# Reshaping a nanobody against a Rhizobium protein

The target is an arginyl tRNA synthetase N-terminal domain-containing protein from Rhizobium.

Target sequence: MSVKSAALAALASAYKLNGLEAAPSVVRSTKPEFGDLQCNDMMPLAKAAGKTARELAASVATAAHHDVFEDVSVAGPGFLNFRLSNETIAQRRQLCWEIPR

Starting nanobody, numbered sequentially along the chain: QVQLAESGGGLVQPGGSLRLSCSASGGIFRDYVMGWYRQAPGKQRELVASIFNGGRVYTNYADSVKGRFTISRDNVEKRVYLEMNNLKPEDTAVYYCNAEGIEGEYWGQGTQVTVSS

Predicted structure:
């Protein structure tokens, strides 16, 4: 499973637990100090969820788990950040690496 | 480091229109939630409108400006606009362009809008 697919699966589960009926999306982080992948969906989804974007992001981050990631965190206006575990980074260096779209 | 510069403010009569523009440089423009805030004398700075177009388009407006103001952005030219119609004296304020990214916020210097008969 690619790192992008792992993030999407974790988000899909977390969206279901939070009552969100949307397809998750992720992009590559442009600022590596915050993580490796970023989800920007919380702002458009927050109004329907009756929460601020940061509140929704916190709830989704708590529920979004996968062994590929060391953590999922919230920053800025409500961006979710996925940081790869050191084990995953080491494994990926032995294989062709695809940049998430 | 993102730098923001506003223009288009001025004096207008009630019922009039203005279009504010904000140019941005530095950073990857598309990564930021762009917004307009305003601050009237003796008041706290408040959100007027915000827009994010990172794949899914999102806009948000203060209730007091819904239906009168329109925010838009041009990701190629790195500009944000606020079209303000049916202006009222209560819209008098300094208007600030804002960019909020994962690392924090950036602000322009502000442009004065005065609505007076």
């Amino acid at each position: 499973m690619s790192v992008k697919s792992a993030a999407l699966a974790a988000l899909a589960s977390a969206y279901k637990l939070n009552g969100l009926e949307a397809a998750p999306s992720v992009v590559r982080s442009t600022k590596p100090e915050f993580g490796d992948l970023q989800c920007n969906d919380m702002m458009p989804l927050a109004k329907a969820a009756g929460k601020t974007a940061r509140e929704l992001a916190a709830s989704v981050a708590t529920a979004a788990h996968h062994d590929v990631f060391e953590d999922v965190s919230v920053a800025g206006p409500g961006f979710l950040n996925f940081r790869l575990s050191n084990e995953t980074i080491a494994q990926r260096r032995q294989l062709c690496w695809e940049i998430p779209r | 480091q993102v730098q923001l510069a506003e223009s288009g403010g001025g004096l207008v009569q009630p019922g009039g229109s203005l279009r504010l523009s904000c140019s941005a440089s530095g950073g990857i423009f598309r990564d930021y939630v762009m917004g307009w805030y305003r601050q009237a004398p003796g008041k706290q700075r408040e959100l007027v409108a915000s827009i994010f177009n990172g794949g899914r388009v999102y806009t948000n407006y203060a209730d007091s400006v819904k239906g009168r103001f329109t925010i838009s952005r041009d990701n190629v030219e790195k500009r944000v606009y606020l079209e303000m119609n049916n202006l009222k004296p209560e819209d008098t304020a300094v208007y600030y362009c804002n960019a909020e990214g994962i690392e924090g916020e950036y602000w322009g210097q502000g442009t004065q809008v005065t609505v007076s008969s």

All structures and changes in binding here come from computation, not experiment.

## CDR1 and the CDR3 loop

We begin with Asp31→Ala in the binder's CDR1, where the aspartate hydrogen-bonds to target Thr30. Predicted binding is greatly reduced, and no reliable pose emerges. Alanine cannot make that bond, which may help anchor the loop.

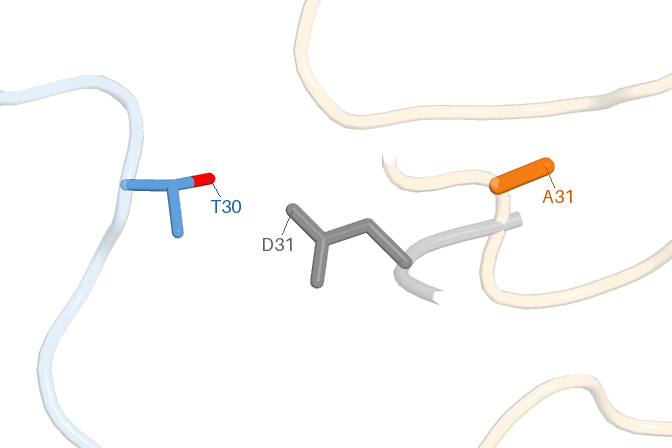
Asp31→Ala beside target Thr30, laid onto the earlier pose, with the old side chain gray, the new one orange and the target blue. The close-ups each come from a single predicted structure, whose polar contacts are dashed; the text goes by what most predictions agree on, which may be fewer bonds.

Next comes Ile102→Gln in CDR3, where isoleucine rests against target Lys31, Phe34, Ala75 and Phe79. Predicted affinity increases, making this candidate the current lead. Glutamine keeps all but the Lys31 contact and hydrogen-bonds to target Asn81. The site seems to suit a carbon stem with a polar tip.

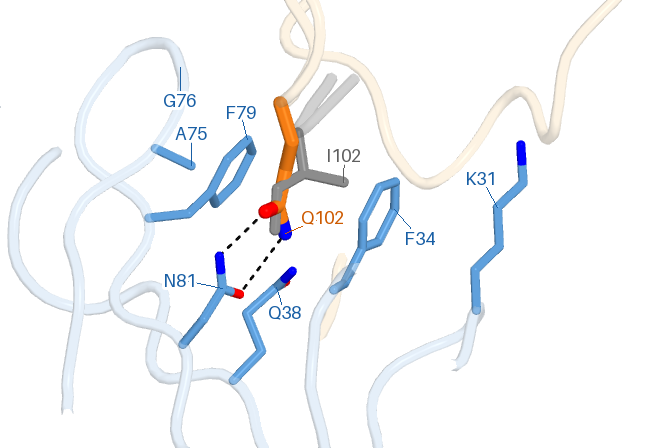
Ile102→Gln among target Lys31, Phe34, Gln38, Ala75, Phe79 and Asn81.

Gln102→Gly removes that same side chain. The candidate is predicted to bind far more weakly and has no dependable pose, probably because glycine offers neither the packing nor the hydrogen bond.

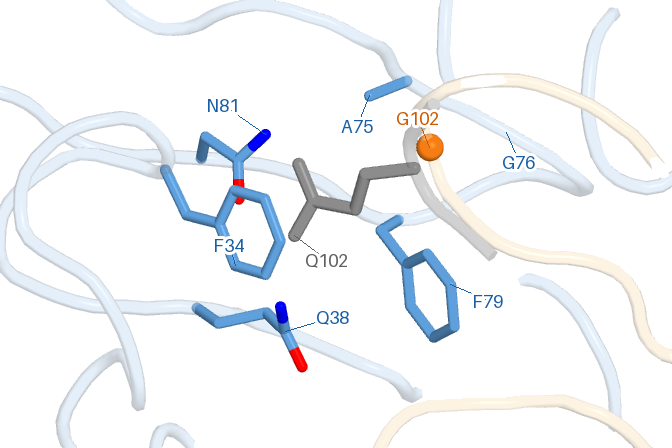
Gln102→Gly on the earlier pose, near target Phe34, Phe79 and Asn81.

Next door we try Gly101→Thr, where glycine only brushes target Gly76, Pro77 and Phe79. Predicted binding is reduced. Threonine adds no real contact, and although binder Glu103 gains a salt bridge with target Lys31, Gln102 slips off target Ala75. The loop may need glycine's backbone freedom.

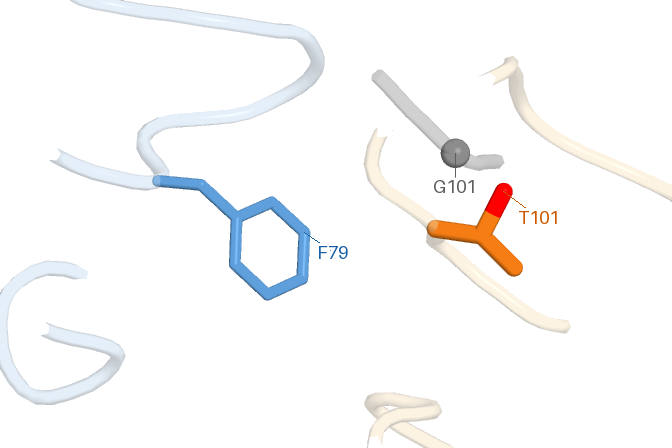
Gly101→Thr beside target Phe79.

Glu100→Trp replaces a CDR3 residue that touches only target Pro77. This candidate is predicted to bind more tightly and becomes the current lead. Tryptophan spans target Arg54, Gly76 and Pro77, and its broad ring probably covers this surface better than a flexible acid can.

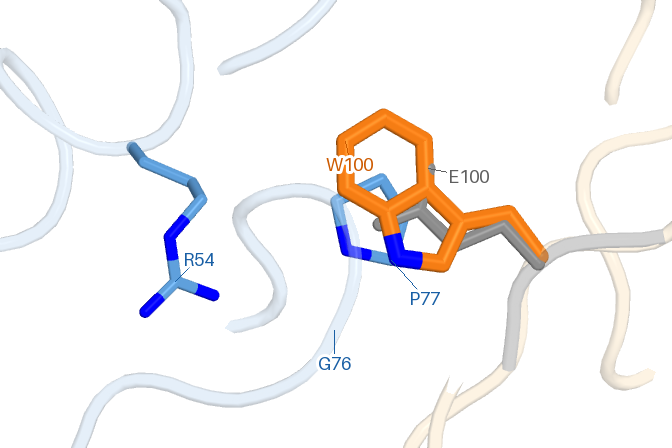
Glu100→Trp with target Arg54, Gly76 and Pro77.

With Gly101→Ser we return to the glycine skimming target Gly76, Pro77 and Phe79. Predicted affinity decreases. Serine makes only the same faint contacts, and Glu103 again pairs with target Lys31. Even a small side chain may disturb the loop's shape.

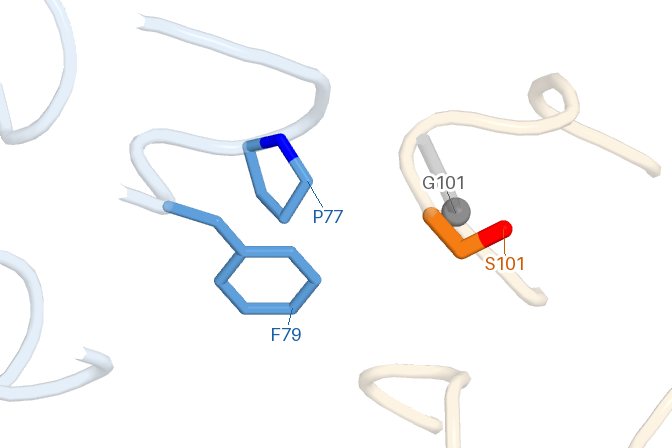
Gly101→Ser near target Pro77 and Phe79.

## CDR2 and its surroundings

Still working from the Trp100 design, we try Gly55→Val at a CDR2 position that grazes target Val27 and Asn40. The candidate is predicted to bind more weakly. Valine now lies against target Ser25, which does not explain the loss.

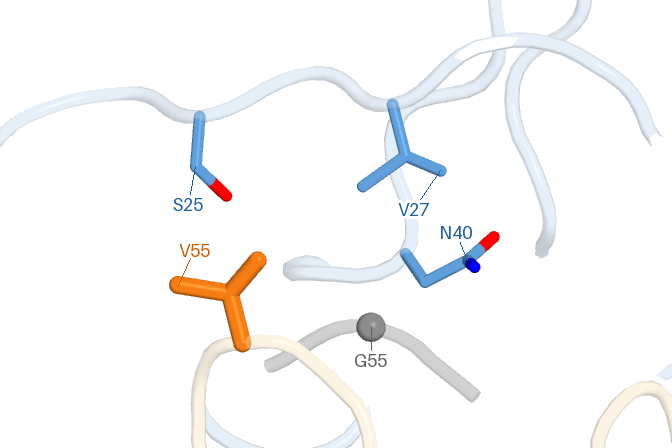
Gly55→Val with target Ser25, Val27 and Asn40.

Val57→Met changes a CDR2 residue with no lasting target contact. Predicted affinity decreases sharply, and the model finds no convincing pose. With no direct contact to lose, the cause is unclear.

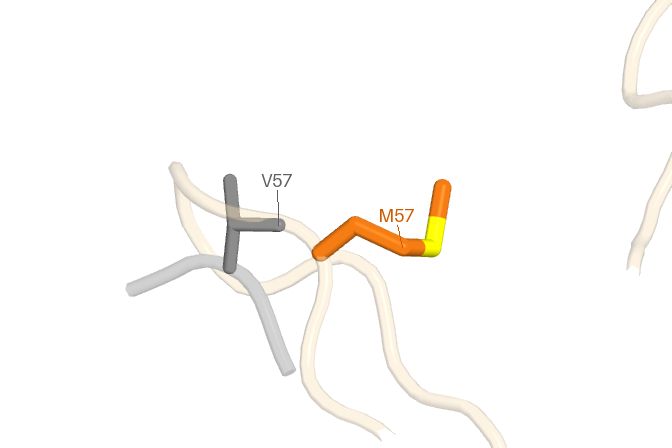
Val57→Met, with no target residue close enough to draw.

Phe52→Asn replaces a CDR2 ring nestled against target Asn40, Met43 and Phe79. Predicted binding is reduced. Asparagine hydrogen-bonds to target Asn40 and Asp41, but the pose shifts, pulling binder Val33 off target Pro77 and binder Arg56 off the target's Ala23 backbone. The new bonds apparently cannot replace hydrophobic packing on Met43 and Phe79.

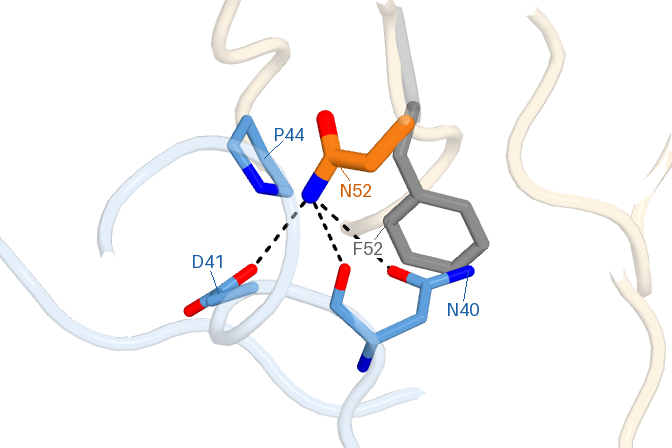
Phe52→Asn with target Asn40, Asp41 and Pro44, the old binder laid onto the new pose.

Now we combine Gly55→Lys, Arg56→Tyr and Trp100→Leu. The glycine grazes target Val27 and Asn40, and the tryptophan covers Arg54, Gly76 and Pro77. The arginine forms a salt bridge with target Asp41, hydrogen-bonds to the Ala23 backbone and leans on Pro44.

The candidate is predicted to bind much more weakly. Lysine reaches target Ser25, but tyrosine keeps only Pro44 and leucine only Pro77. Both the lost salt bridge and the smaller footprint could matter, and we cannot separate them.

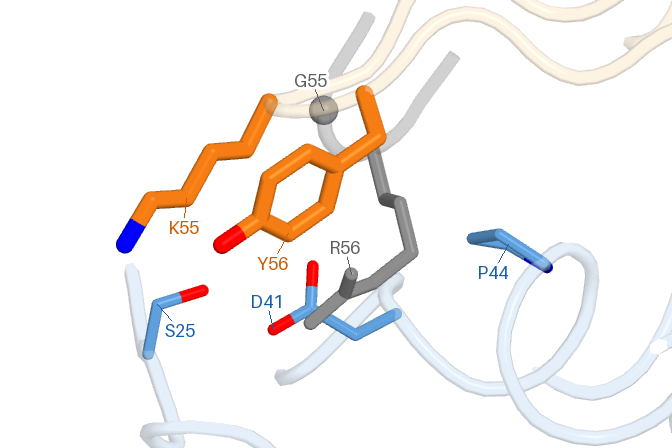
Arg56→Tyr and Gly55→Lys with target Ser25, Asp41 and Pro44, the old binder laid onto the new pose.

Another candidate joins Val33→Leu, Gly55→Val and Val57→Met. In CDR1, Val33 sits against target Met43, Pro77 and Phe79, while binder Gly55 and Val57 make little or no contact. Predicted binding is improved, and all three substitutions enter the current lead.

Leucine touches target Met43 and Pro77, valine meets Ser25, and methionine just brushes Pro44. Notice that the two CDR2 substitutions each lowered predicted affinity alone. Leucine may change how the loops settle, but it is never tested by itself, and the contacts do not explain the reversal.

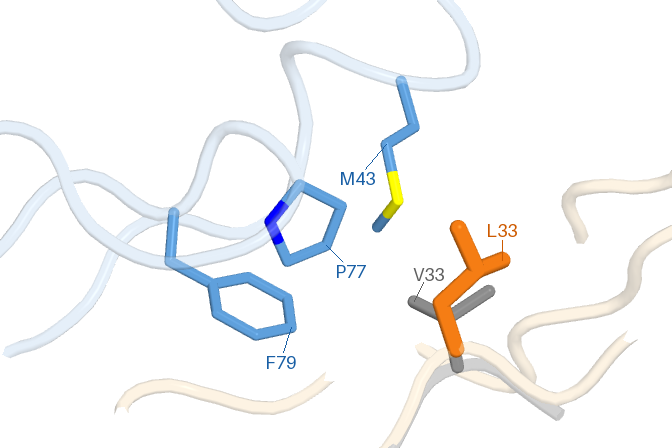
Val33→Leu with target Met43, Pro77 and Phe79.

## The loops around target Thr30 and Pro77

Asp31→Val revisits the binder aspartate that touches and hydrogen-bonds to target Thr30. Predicted affinity decreases steeply, with no trustworthy pose. Valine is bulkier than alanine but equally unable to form that bond, suggesting that polar chemistry matters here.

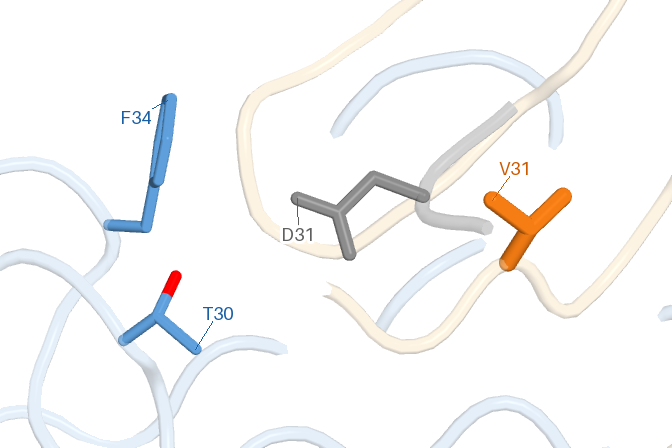
Asp31→Val near target Thr30 and Phe34.

Nearby in CDR1, we pair Ile28→Thr with Arg30→Ser. The isoleucine now only skims target Thr30 and Lys31, and the arginine has no stable partner. This candidate is predicted to bind more tightly and takes over as the current lead.

Neither new residue holds a target contact. Instead, the backbone of binder Val55 hydrogen-bonds to target Asn40, and binder Gln102 gains a bond to target Gln38 and packing on Ala75. The pair probably acts indirectly, by letting the loops seat differently.

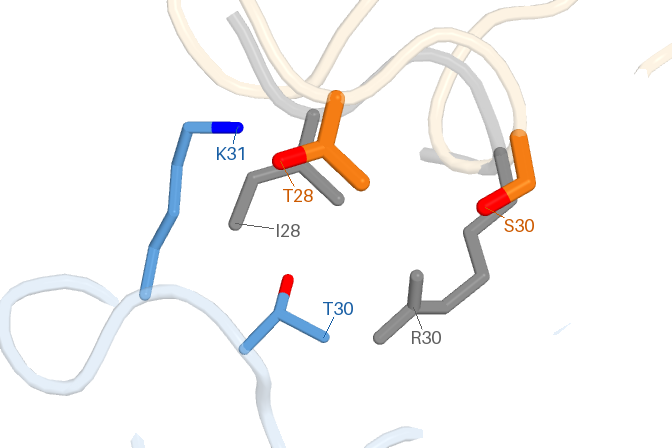
Ile28→Thr and Arg30→Ser near target Thr30 and Lys31.

Trp100→Gly takes away the ring lying over target Arg54, Gly76 and Pro77. Predicted binding is strongly reduced. Glycine scarcely reaches target Pro77 and Phe79, and the bond from binder Val55 to target Asn40 disappears. This lone substitution supports the idea that the ring's coverage matters.

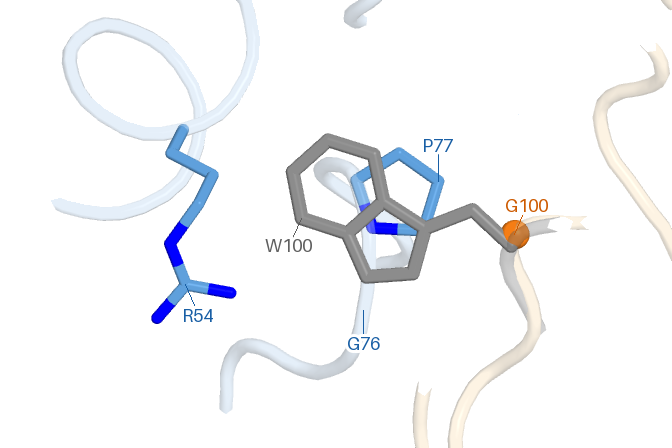
Trp100→Gly with target Arg54, Gly76 and Pro77.

Next we combine Asp31→Lys and Gly101→His. The aspartate now has a salt bridge with target Lys31 as well as its bond to Thr30, and the glycine still skims target Gly76, Pro77 and Phe79. The candidate is predicted to bind far more weakly, and its pose is uncertain. The new lysine could repel the target's Lys31, and histidine could distort CDR3. Either or both may be responsible.

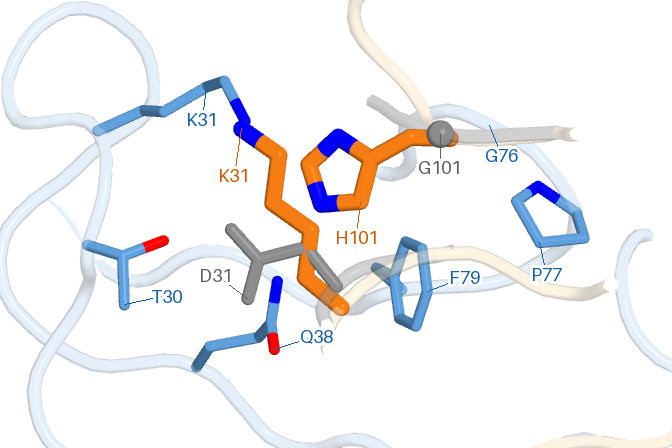
Asp31→Lys and Gly101→His on the earlier pose, with target Thr30, Lys31, Gly76, Pro77 and Phe79.

Arg56→Gly, Tyr58→His and Trp100→Arg then arrive together. The original arginine engages target Ala23, Asp41 and Pro44, the tyrosine rests on Met43 and Pro44, and the tryptophan covers Arg54, Gly76 and Pro77. Predicted affinity decreases greatly. Glycine holds no contact, histidine keeps only Pro44, and the new arginine keeps only Pro77, possibly repelled by target Arg54. With three footholds diminished, no single substitution can take the blame.

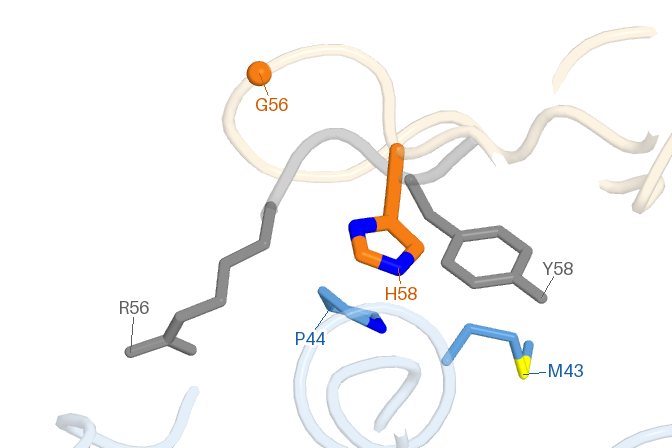
Arg56→Gly and Tyr58→His with target Met43 and Pro44, the old binder laid onto the new pose.

Gly101→Asn again alters the glycine beside target Gly76, Pro77 and Phe79. Predicted binding is reduced. Asparagine merely brushes these residues and Phe34, while binder Gln102 loses its hydrogen bonds to target Gln38 and Asn81. As with threonine and serine, a side chain here seems to unsettle the loop for little return.

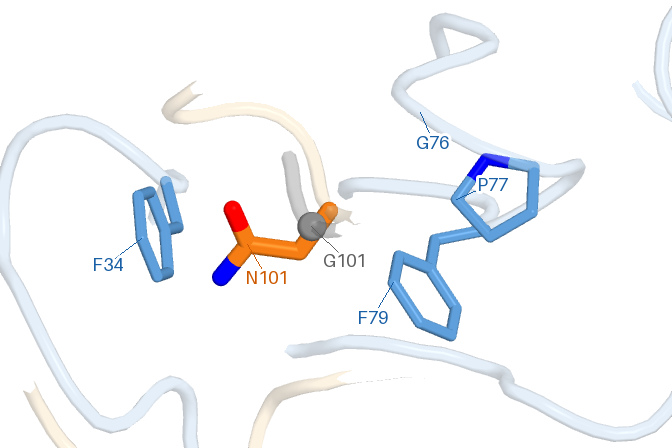
Gly101→Asn with target Phe34, Gly76, Pro77 and Phe79.

## What the target asks of a binder

The best design overall carries Ile28→Thr, Arg30→Ser, Val33→Leu, Gly55→Val, Val57→Met, Glu100→Trp and Ile102→Gln. It is predicted to bind much more tightly than the starting nanobody, with a confidently modelled interface.

Final nanobody: QVQLAESGGGLVQPGGSLRLSCSASGGTFSDYLMGWYRQAPGKQRELVASIFNGVRMYTNYADSVKGRFTISRDNVEKRVYLEMNNLKPEDTAVYYCNAWGQEGEYWGQGTQVTVSS

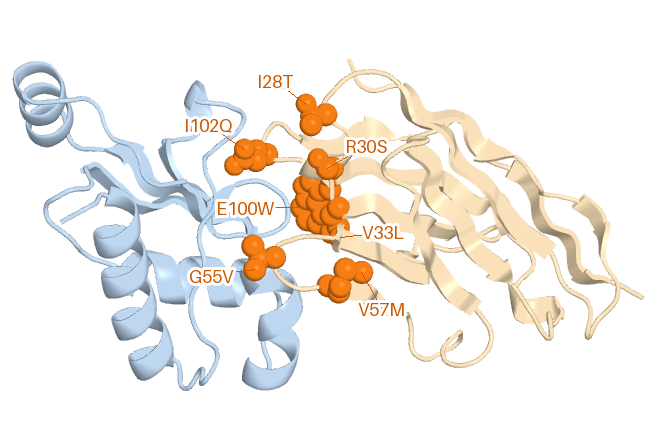
The final complex, with the target pale blue, the binder pale orange and side chains that differ from the start as orange spheres.

The predictions favor a hydrophobic center, with binder Leu33, Phe52 and Tyr58 gathered around target Met43 and reaching Pro77, Phe79 and Pro44, respectively. In CDR3, they favor a broad ring at position 100 over target Arg54, Gly76 and Pro77, followed by glycine at 101. Position 102 suits glutamine, which packs against target Phe34, Ala75 and Phe79 while bonding to Gln38 and Asn81.

Around that center, the favored design matches charges. Binder Asp31 bonds to target Thr30 and, like binder Glu103, pairs with target Lys31. Binder Arg56 pairs with target Asp41, although it is never changed alone. Thr28 with Ser30, and Leu33 with Val55 and Met57, are supported only as groups.

The predictions argue against removing the binder's acid at 31, trading its ring at 52 for a small polar residue, stripping the side chain from 100 or 102, or adding one at 101. They also caution against counting on extra hydrogen bonds when these come at the cost of the central packing.